Researcher: The target is a DUF551 domain-containing protein from Gammaproteobacteria: MSKAIIKALEERLRQINVEGFTAEHDDCYTEGQLAAAAACYACIAEDVLQGGKSALDGQPPAFWPWDDAWFKPSSSPKRNIEKAMALLAAQYDAIERAEAAVSDLPATPDIVWSTNDEIFNHDDLQELIEERQLQVGDTVYFGTKRHAQATDFTTNIDELVIEGMQVQAEDDAGEVAEDYPSASEPQIQVLQTLIEAWATTYCNPDFYQVLNTQRYTITAADVEEASRD

The starting nanobody, numbered sequentially along its chain, is: EVQLVESGGGVVQPGGSLRLSCAASGSISDRWFMAWYRQAPGKQRELVALIDSDGFTHSADSVKGRFTISRVNAKDTVYLQMNSLRPEDTALYYCYMENITFDGDIPYWGQGTLVTVSS

The two are predicted to dock like this:
Amino acid sequence: MSKAIIKALEERLRQINVEGFTAEHDDCYTEGQLAAAAACYACIAEDVLQGGKSALDGQPPAFWPWDDAWFKPSSSPKRNIEKAMALLAAQYDAIERAEAAVSDLPATPDIVWSTNDEIFNHDDLQELIEERQLQVGDTVYFGTKRHAQATDFTTNIDELVIEGMQVQAEDDAGEVAEDYPSASEPQIQVLQTLIEAWATTYCNPDFYQVLNTQRYTITAADVEEASRD
Amino acid sequence: EVQLVESGGGVVQPGGSLRLSCAASGSISDRWFMAWYRQAPGKQRELVALIDSDGFTHSADSVKGRFTISRVNAKDTVYLQMNSLRPEDTALYYCYMENITFDGDIPYWGQGTLVTVSS
Repeated sequence: MSKAIIKALEERLRQINVEGFTAEHDDCYTEGQLAAAAACYACIAEDVLQGGKSALDGQPPAFWPWDDAWFKPSSSPKRNIEKAMALLAAQYDAIERAEAAVSDLPATPDIVWSTNDEIFNHDDLQELIEERQLQVGDTVYFGTKRHAQATDFTTNIDELVIEGMQVQAEDDAGEVAEDYPSASEPQIQVLQTLIEAWATTYCNPDFYQVLNTQRYTITAADVEEASRD
Repeated sequence: EVQLVESGGGVVQPGGSLRLSCAASGSISDRWFMAWYRQAPGKQRELVALIDSDGFTHSADSVKGRFTISRVNAKDTVYLQMNSLRPEDTALYYCYMENITFDGDIPYWGQGTLVTVSS
């Protein structure tokens, strides 16, 4: 069961890293072209399984969405299924990005204020001045919010998994397991991508860091602005 | 680069048997499949049988039950055992290999070996 999903991800990564089919590129296909292309590869796989029709000489199905030169079927039904699954994953991700873009706009950095350079819990300088009765000449601090992302905390997790597997194998089988697990760099990238996908799906942070903190001296204009209301 | 060398073709009477072999050498990836194709005079080339690096096999309906594809892991050699041969099996048989790499699926063809089934 799990091999198919791993092979689909492997092909998805190849399409991104080698073919240049990035998120930005895929987002140009707003009419389901990625899903249509996937269906074409699934059709070829079905043809092979039913009678061994040669994929090498076949034209793409009529609903292939692009130039025929982009259609690269395999005689292996499993290989065509992997291509289909990778394209469906791309379609799913493009749909999600389109939904998110409706709700997301580029934003200016969020500024937060502090009287002690430790706790930054005021978004409005005037509110801080009023609450803390600050005067002209008082020192405060400000910084920029950086909202945390799950991928901030997945750096090198693939290495921990690999090391854990090696230790367990060596504990169980001794020196014959010295080189276990053996994986190429692309295979390790598949593991890291799975970890990141899991984390971004289930483990999104609800906190932020405060960056680029600086001192600020309260001016007469700041105090007047705060007292207006 | 991969090089493919076929052998085992020849002339045989109907009902007879032949075994084709294809030896692959060179830069073979962890993931590949090998196949036999055939082309009779005036006909399109058609897939006969396929085996991949995981051991999955497939045969065309026209040869199912009569032809068996197999491999020897140590030599990257693939065999086609052809039993109960019929005159319509007469064709030039090609070994085909596809390396599945992160740079793409890279095809290789053998030169072909002739199989003739006649009385």

Modeller: All structures and outcomes here are computed predictions, with no binding measurements behind them.

Researcher: What happens with F102D and P107D together in the binder's CDR3?

Modeller: That variant is inferior by the score. Phe102 rests against the target's Glu10, Arg14 and Pro186, whereas Asp102 only grazes that area. Pro107 has no lasting contact, and Asp107 just brushes target Leu56. Elsewhere, binder Arg45 gains a salt bridge to target Asp57, while binder Leu50 loses its packing. Losing the aromatic surface may matter, but the two substitutions cannot be separated.

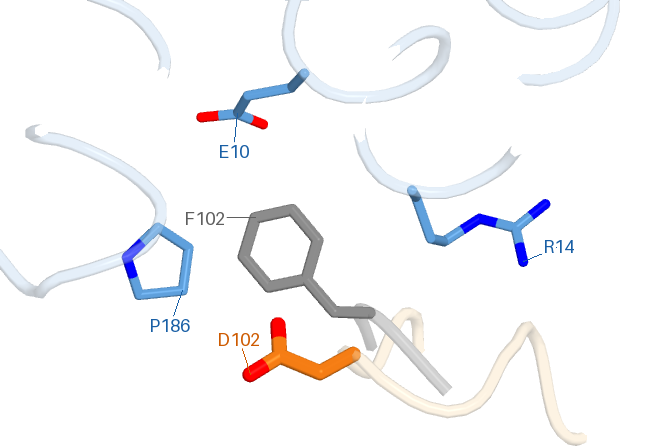
F102D is shown near target Glu10, Arg14 and Pro186, with the old side chain gray, the new one orange and target residues blue. Dashes in these pictures mark polar contacts in a single prediction; the text follows the consensus of the predictions, so the two can differ.

Researcher: And R31Y, in CDR1?

Modeller: It is expected to be a weaker binder than the baseline, which is still the starting design. Arg31 lies against target Lys7 and forms a salt bridge with Glu82. With tyrosine, no reliable pose emerges. The bridge probably outweighs the cost of sitting near the target's positive Lys7 and Arg79.

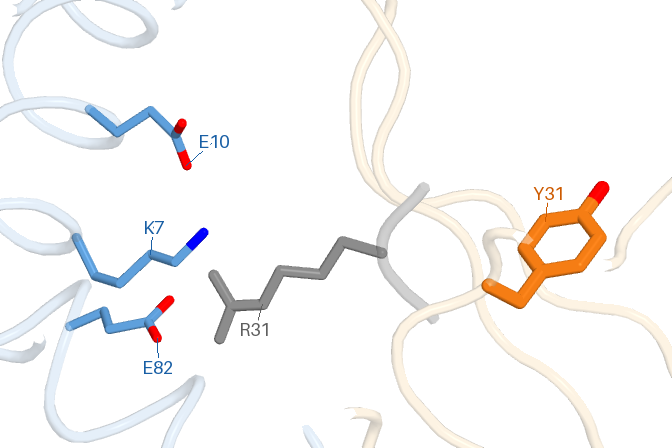
R31Y is overlaid on the earlier design's pose, beside target Lys7, Glu10 and Glu82.

Researcher: How does D54N in CDR2 fare?

Modeller: By the score, it is far inferior. Asp54 pairs with the target's Lys3 and Lys78, and the variant cannot be placed with confidence. Asparagine has nearly the same shape but no charge, which suggests that the negative charge is what counts.

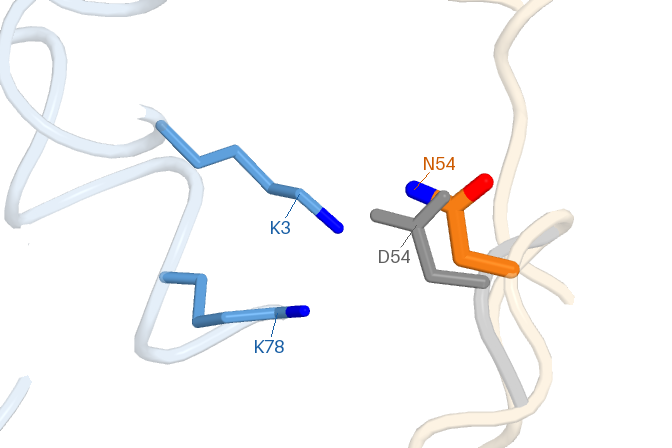
D54N appears with target Lys3 and Lys78.

Researcher: What about D54K at the same position?

Modeller: A much weaker binder is expected, again with no dependable pose. The substitution puts a positive charge where aspartate faces two target lysines, so attraction plausibly turns into repulsion.

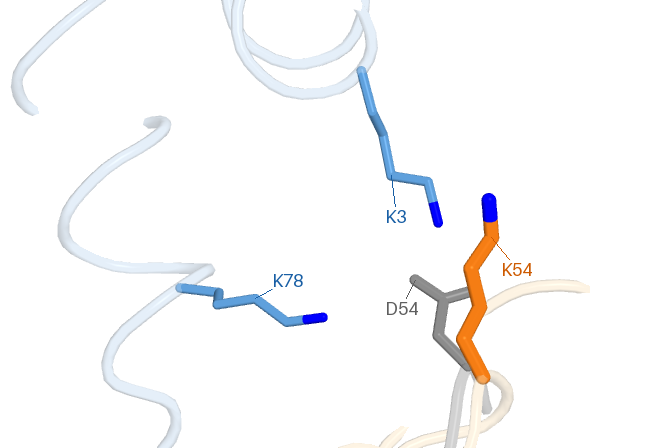
D54K is superimposed on the earlier design's pose, with target Lys3 and Lys78.

Researcher: Suppose D52Y in CDR2 is combined with Y96L in CDR3.

Modeller: The pair is far inferior by the score. In the baseline, Asp52 forms a salt bridge with target Lys78, and Tyr96 leans on target Leu56. The variant's placement is uncertain. A bulky ring might fit poorly at position 52, but neither substitution is examined alone.

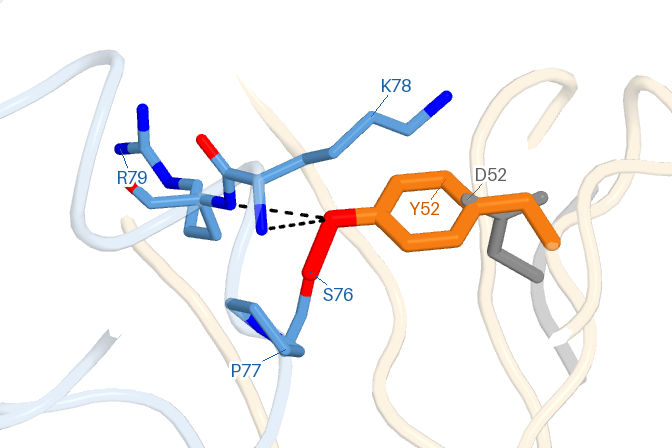
D52Y is drawn among target Ser76, Pro77, Lys78 and Arg79.

Researcher: What does D105S do in CDR3?

Modeller: It is expected to weaken binding. Asp105 makes salt bridges to the target's Arg79 and Lys83, and also packs against that arginine. The serine variant has no convincing pose, presumably because a small neutral hydroxyl cannot replace a carboxylate at this basic patch.

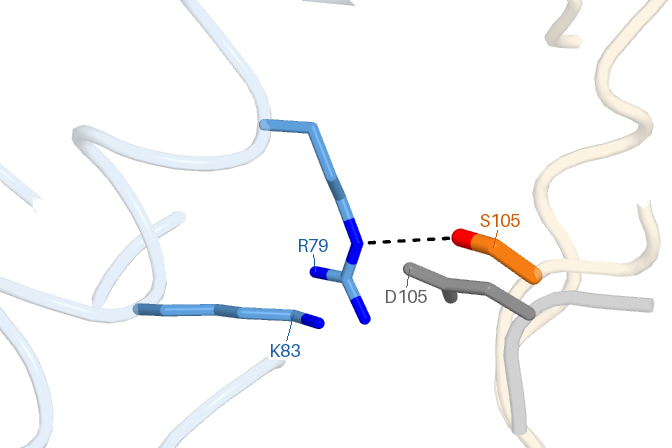
D105S is shown with target Arg79 and Lys83.

Researcher: And F33I, in CDR1?

Modeller: This variant is superior by the score and becomes the baseline. Phe33 covers target Ser75 and Ser76, while Ile33 contacts Ser76 and Arg79. Binder Glu98 now packs against target Ser74 and hydrogen-bonds to the Ser75 backbone. In exchange, the binder's Leu50 loses its packing on target Ser76, Phe56 its packing on Pro77, and Asp54 its bridge to Lys78. The smaller, branched side chain may let the target's serine loop settle more comfortably.

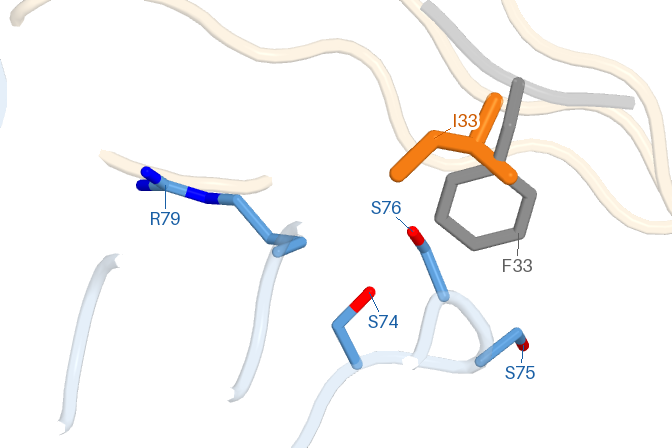
F33I appears beside target Ser74, Ser75, Ser76 and Arg79.

Researcher: With Ile33 carried forward, what comes of D52E in CDR2?

Modeller: It is about level by the score, so Asp52 stays. The salt bridge to target Lys78 gives way to a hydrogen bond from Glu52 to target Ser76. Binder Phe102 picks up target Arg14, while Ile33 lets go of target Arg79. These exchanges seem to balance, so that particular bridge looks replaceable.

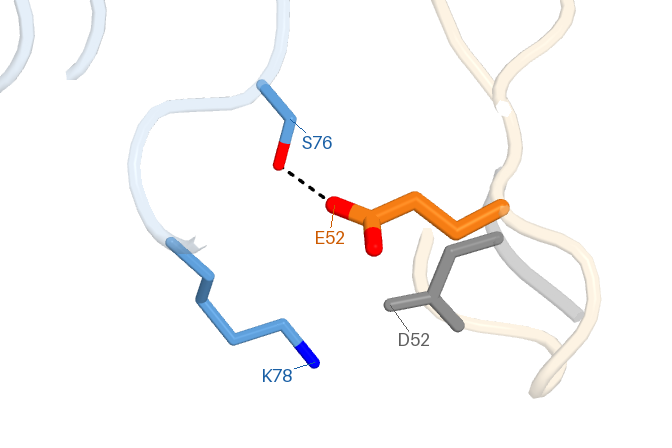
D52E is drawn with target Ser76 and Lys78.

Researcher: How about L50V with H58L, both in CDR2?

Modeller: Together they are expected to give a stronger binder, and both join the baseline. Leu50 only skims target Ser75 to Pro77, whereas Val50 sits against Ser75. His58 contacts target Leu49, and Leu58 reaches both Val48 and Leu49, a natural match of aliphatic side chains. Binder Phe56 also regains target Pro77, and framework Asp61 makes a backbone hydrogen bond with target Gly51. Closer nonpolar packing is a likely reason, though neither substitution can be credited alone.

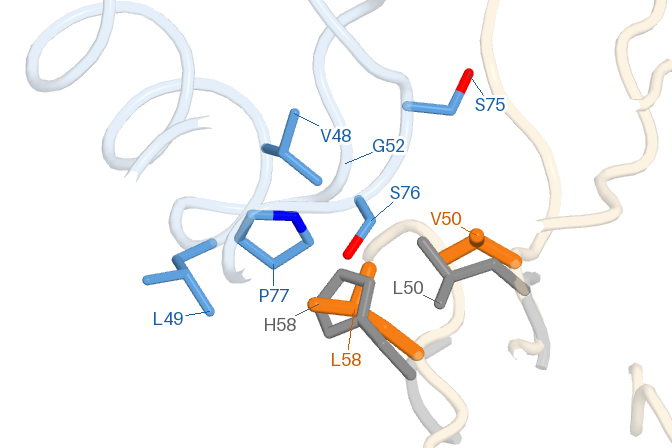
H58L and L50V are shown with target Val48, Leu49, Gly52 and Ser75 to Pro77.

Researcher: On that baseline, what do E98N and D105E do in CDR3?

Modeller: They leave the design far inferior by the score. Glu98 hydrogen-bonds to target Ser74 and the Ser75 backbone, and Asp105 pairs with target Arg79 and Lys83. The variant yields no trustworthy pose. One side chain becomes shorter and neutral and the other longer, so either could upset this polar geometry.

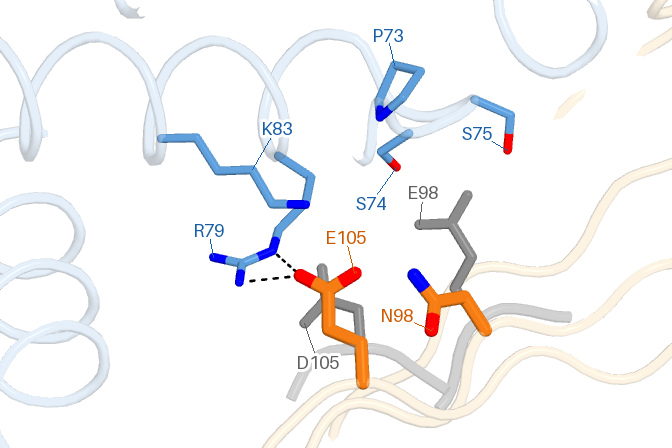
D105E and E98N appear with target Pro73, Ser74, Ser75, Arg79 and Lys83.

Researcher: What about I33K in CDR1?

Modeller: Binding is expected to be much weaker. Ile33 nestles against target Ser76 and Arg79, and with lysine the complex is poorly defined. A positive charge beside that arginine is probably unwelcome, a problem that neither phenylalanine nor isoleucine poses.

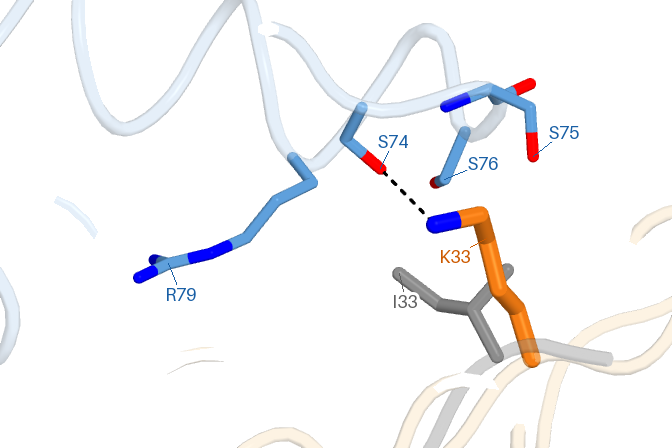
I33K is drawn near target Ser74, Ser75, Ser76 and Arg79.

Researcher: And F102I, in CDR3?

Modeller: The score is essentially unchanged, and Phe102 is kept. In this baseline the ring only brushes target Arg14 and Val18. Isoleucine packs against Val18 without evident benefit, suggesting that the position is now peripheral.

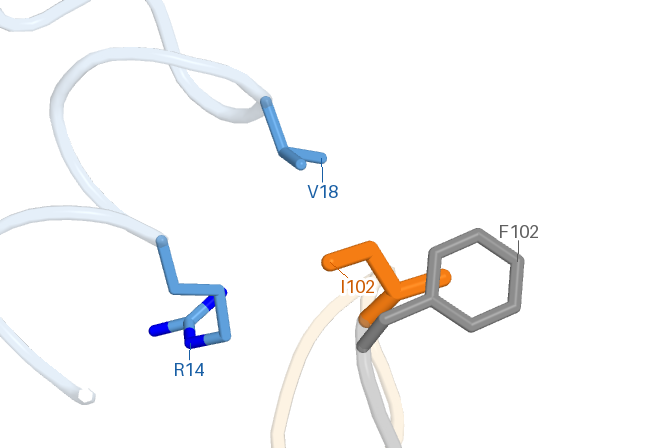
F102I is shown beside target Arg14 and Val18.

Researcher: How does D54E in CDR2 fare alongside Y96W in CDR3?

Modeller: The variant is expected to bind about equally well, so neither is adopted. Asp54 bridges to target Lys3, while the longer Glu54 reaches Lys78 too. Trp96 keeps tyrosine's contact with target Leu56 and adds Ser75, but binder Glu98 loses its bond to that serine's backbone. Keeping an acid and an aromatic ring may explain why the pair is tolerated.

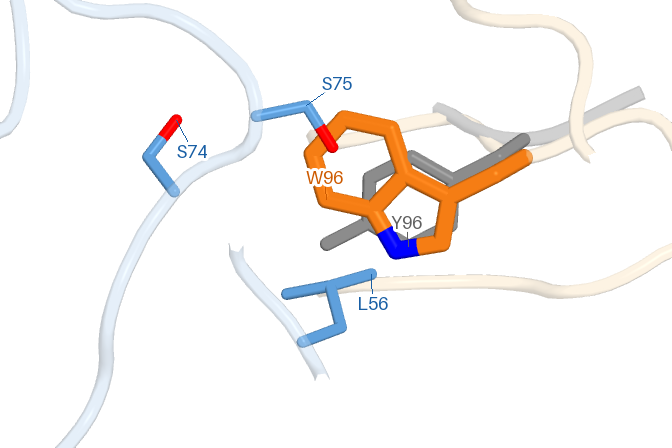
Y96W appears with target Leu56, Ser74 and Ser75.

Researcher: What follows from V50K in CDR2 with T101W in CDR3?

Modeller: That combination is far inferior by the score. Val50 sits against target Ser75, and Thr101 lightly touches target Arg14. No credible pose is found for the variant. Lysine could bury a charge against the serine loop, or tryptophan could be too bulky, but the cause is unresolved.

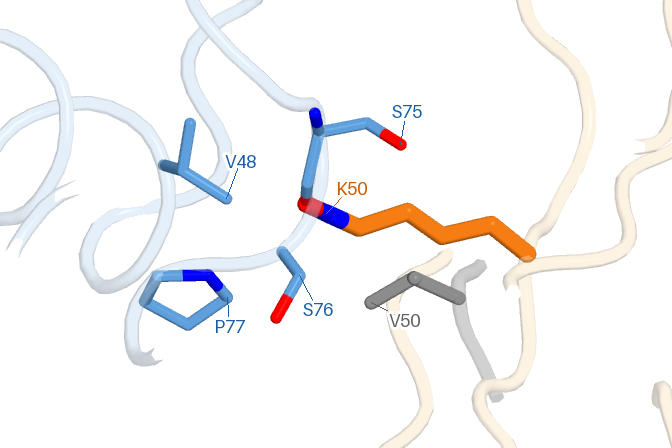
V50K is drawn with target Val48, Ser75, Ser76 and Pro77.

Researcher: And D105G, in CDR3?

Modeller: It is expected to be a far weaker binder. The salt bridges to target Arg79 and Lys83 vanish, and glycine makes no persistent contact. Binder Ile100 also comes away from target Arg79, and Leu58 from target Val48. Along with the serine result, this points to the carboxylate as an anchor.

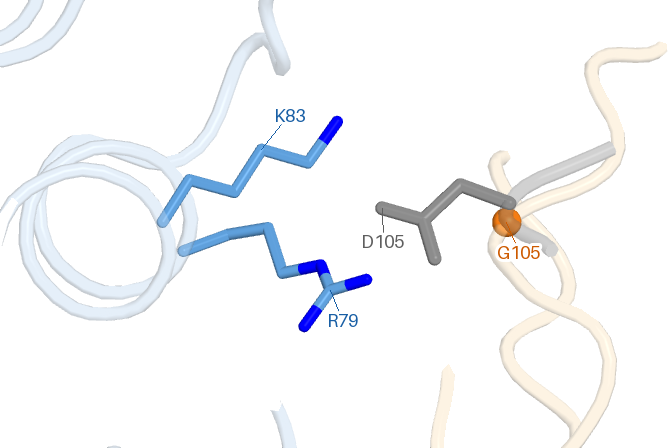
D105G is shown near target Arg79 and Lys83.

Researcher: What does A35L do in CDR1?

Modeller: The result is much inferior by the score. Ala35 hardly reaches target Ser75, while leucine presses against it, and binder Asp105 gains packing on target Arg79. However, framework Tyr37 loses its hydrogen bond to Ser75, and the binder's Ile33 and Leu47 lose their packing on target Arg79 and Gly52, respectively. The extra bulk seems to displace more useful contacts than it creates.

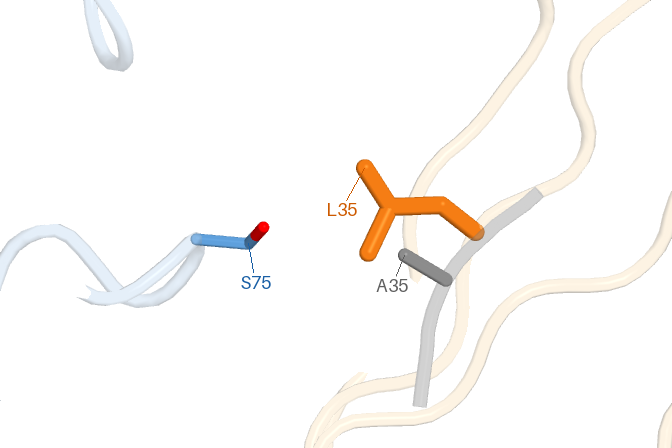
A35L appears beside target Ser75.

Researcher: How about Y96K in CDR3?

Modeller: It is comparable by the score, and the baseline stands. Tyr96 rests on target Leu56, whereas lysine merely grazes Pro73 and Ser75. Binder Leu47 gains contact with target Val48, but Trp109 loses target Leu56 and Asp54 loses its bridge to target Lys3. The contacts do not explain why these losses cost so little.

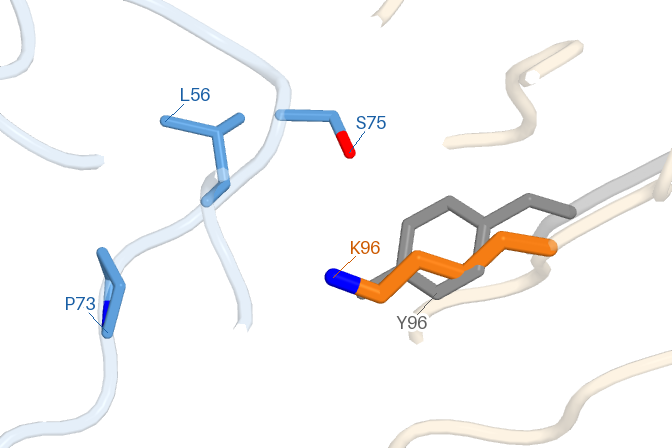
Y96K is drawn with target Leu56, Pro73 and Ser75.

Researcher: Which design is best overall?

Modeller: The one carrying F33I, L50V and H58L. It is far superior to the start by the score, and its interface is predicted with moderate confidence. Its sequence is: EVQLVESGGGVVQPGGSLRLSCAASGSISDRWIMAWYRQAPGKQRELVAVIDSDGFTLSADSVKGRFTISRVNAKDTVYLQMNSLRPEDTALYYCYMENITFDGDIPYWGQGTLVTVSS

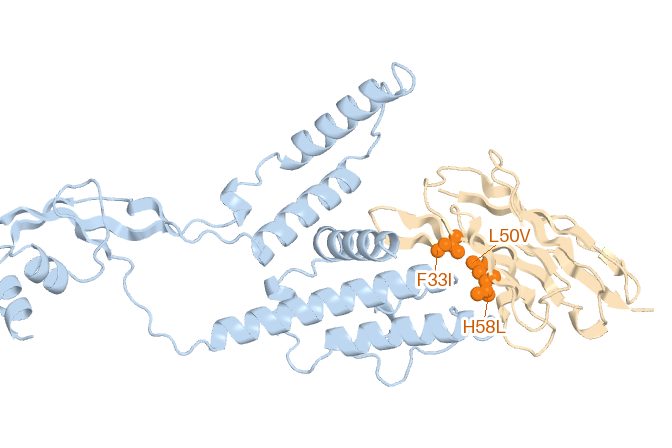
The whole final complex shows the target in pale blue and the binder in pale orange, with side chains that differ from the start as orange spheres.

Researcher: So what does this target want from a binder?

Modeller: The predictions favor acids facing its basic residues. The clearest cases are binder Asp105, opposite target Arg79 and Lys83, and an acid at binder position 54, near target Lys3 and Lys78, where the charge may matter more than any single bridge. Binder Arg31 supplies the reverse pairing with target Glu82.

They also favor modest aliphatic side chains: Ile33 against the target's serine loop and Arg79, and, as a pair, Val50 on target Ser75 with Leu58 on target Val48 and Leu49. The binder's Tyr37 and Glu98 hydrogen-bond to that loop, and a small Ala35 appears to leave room for it. Binder positions 96 and 102 are more forgiving, and 52 accepts either acid.

On these predictions, avoid removing the charge at binder positions 31, 54 or 105, placing lysine at 33 or 54, and adding bulk at 35.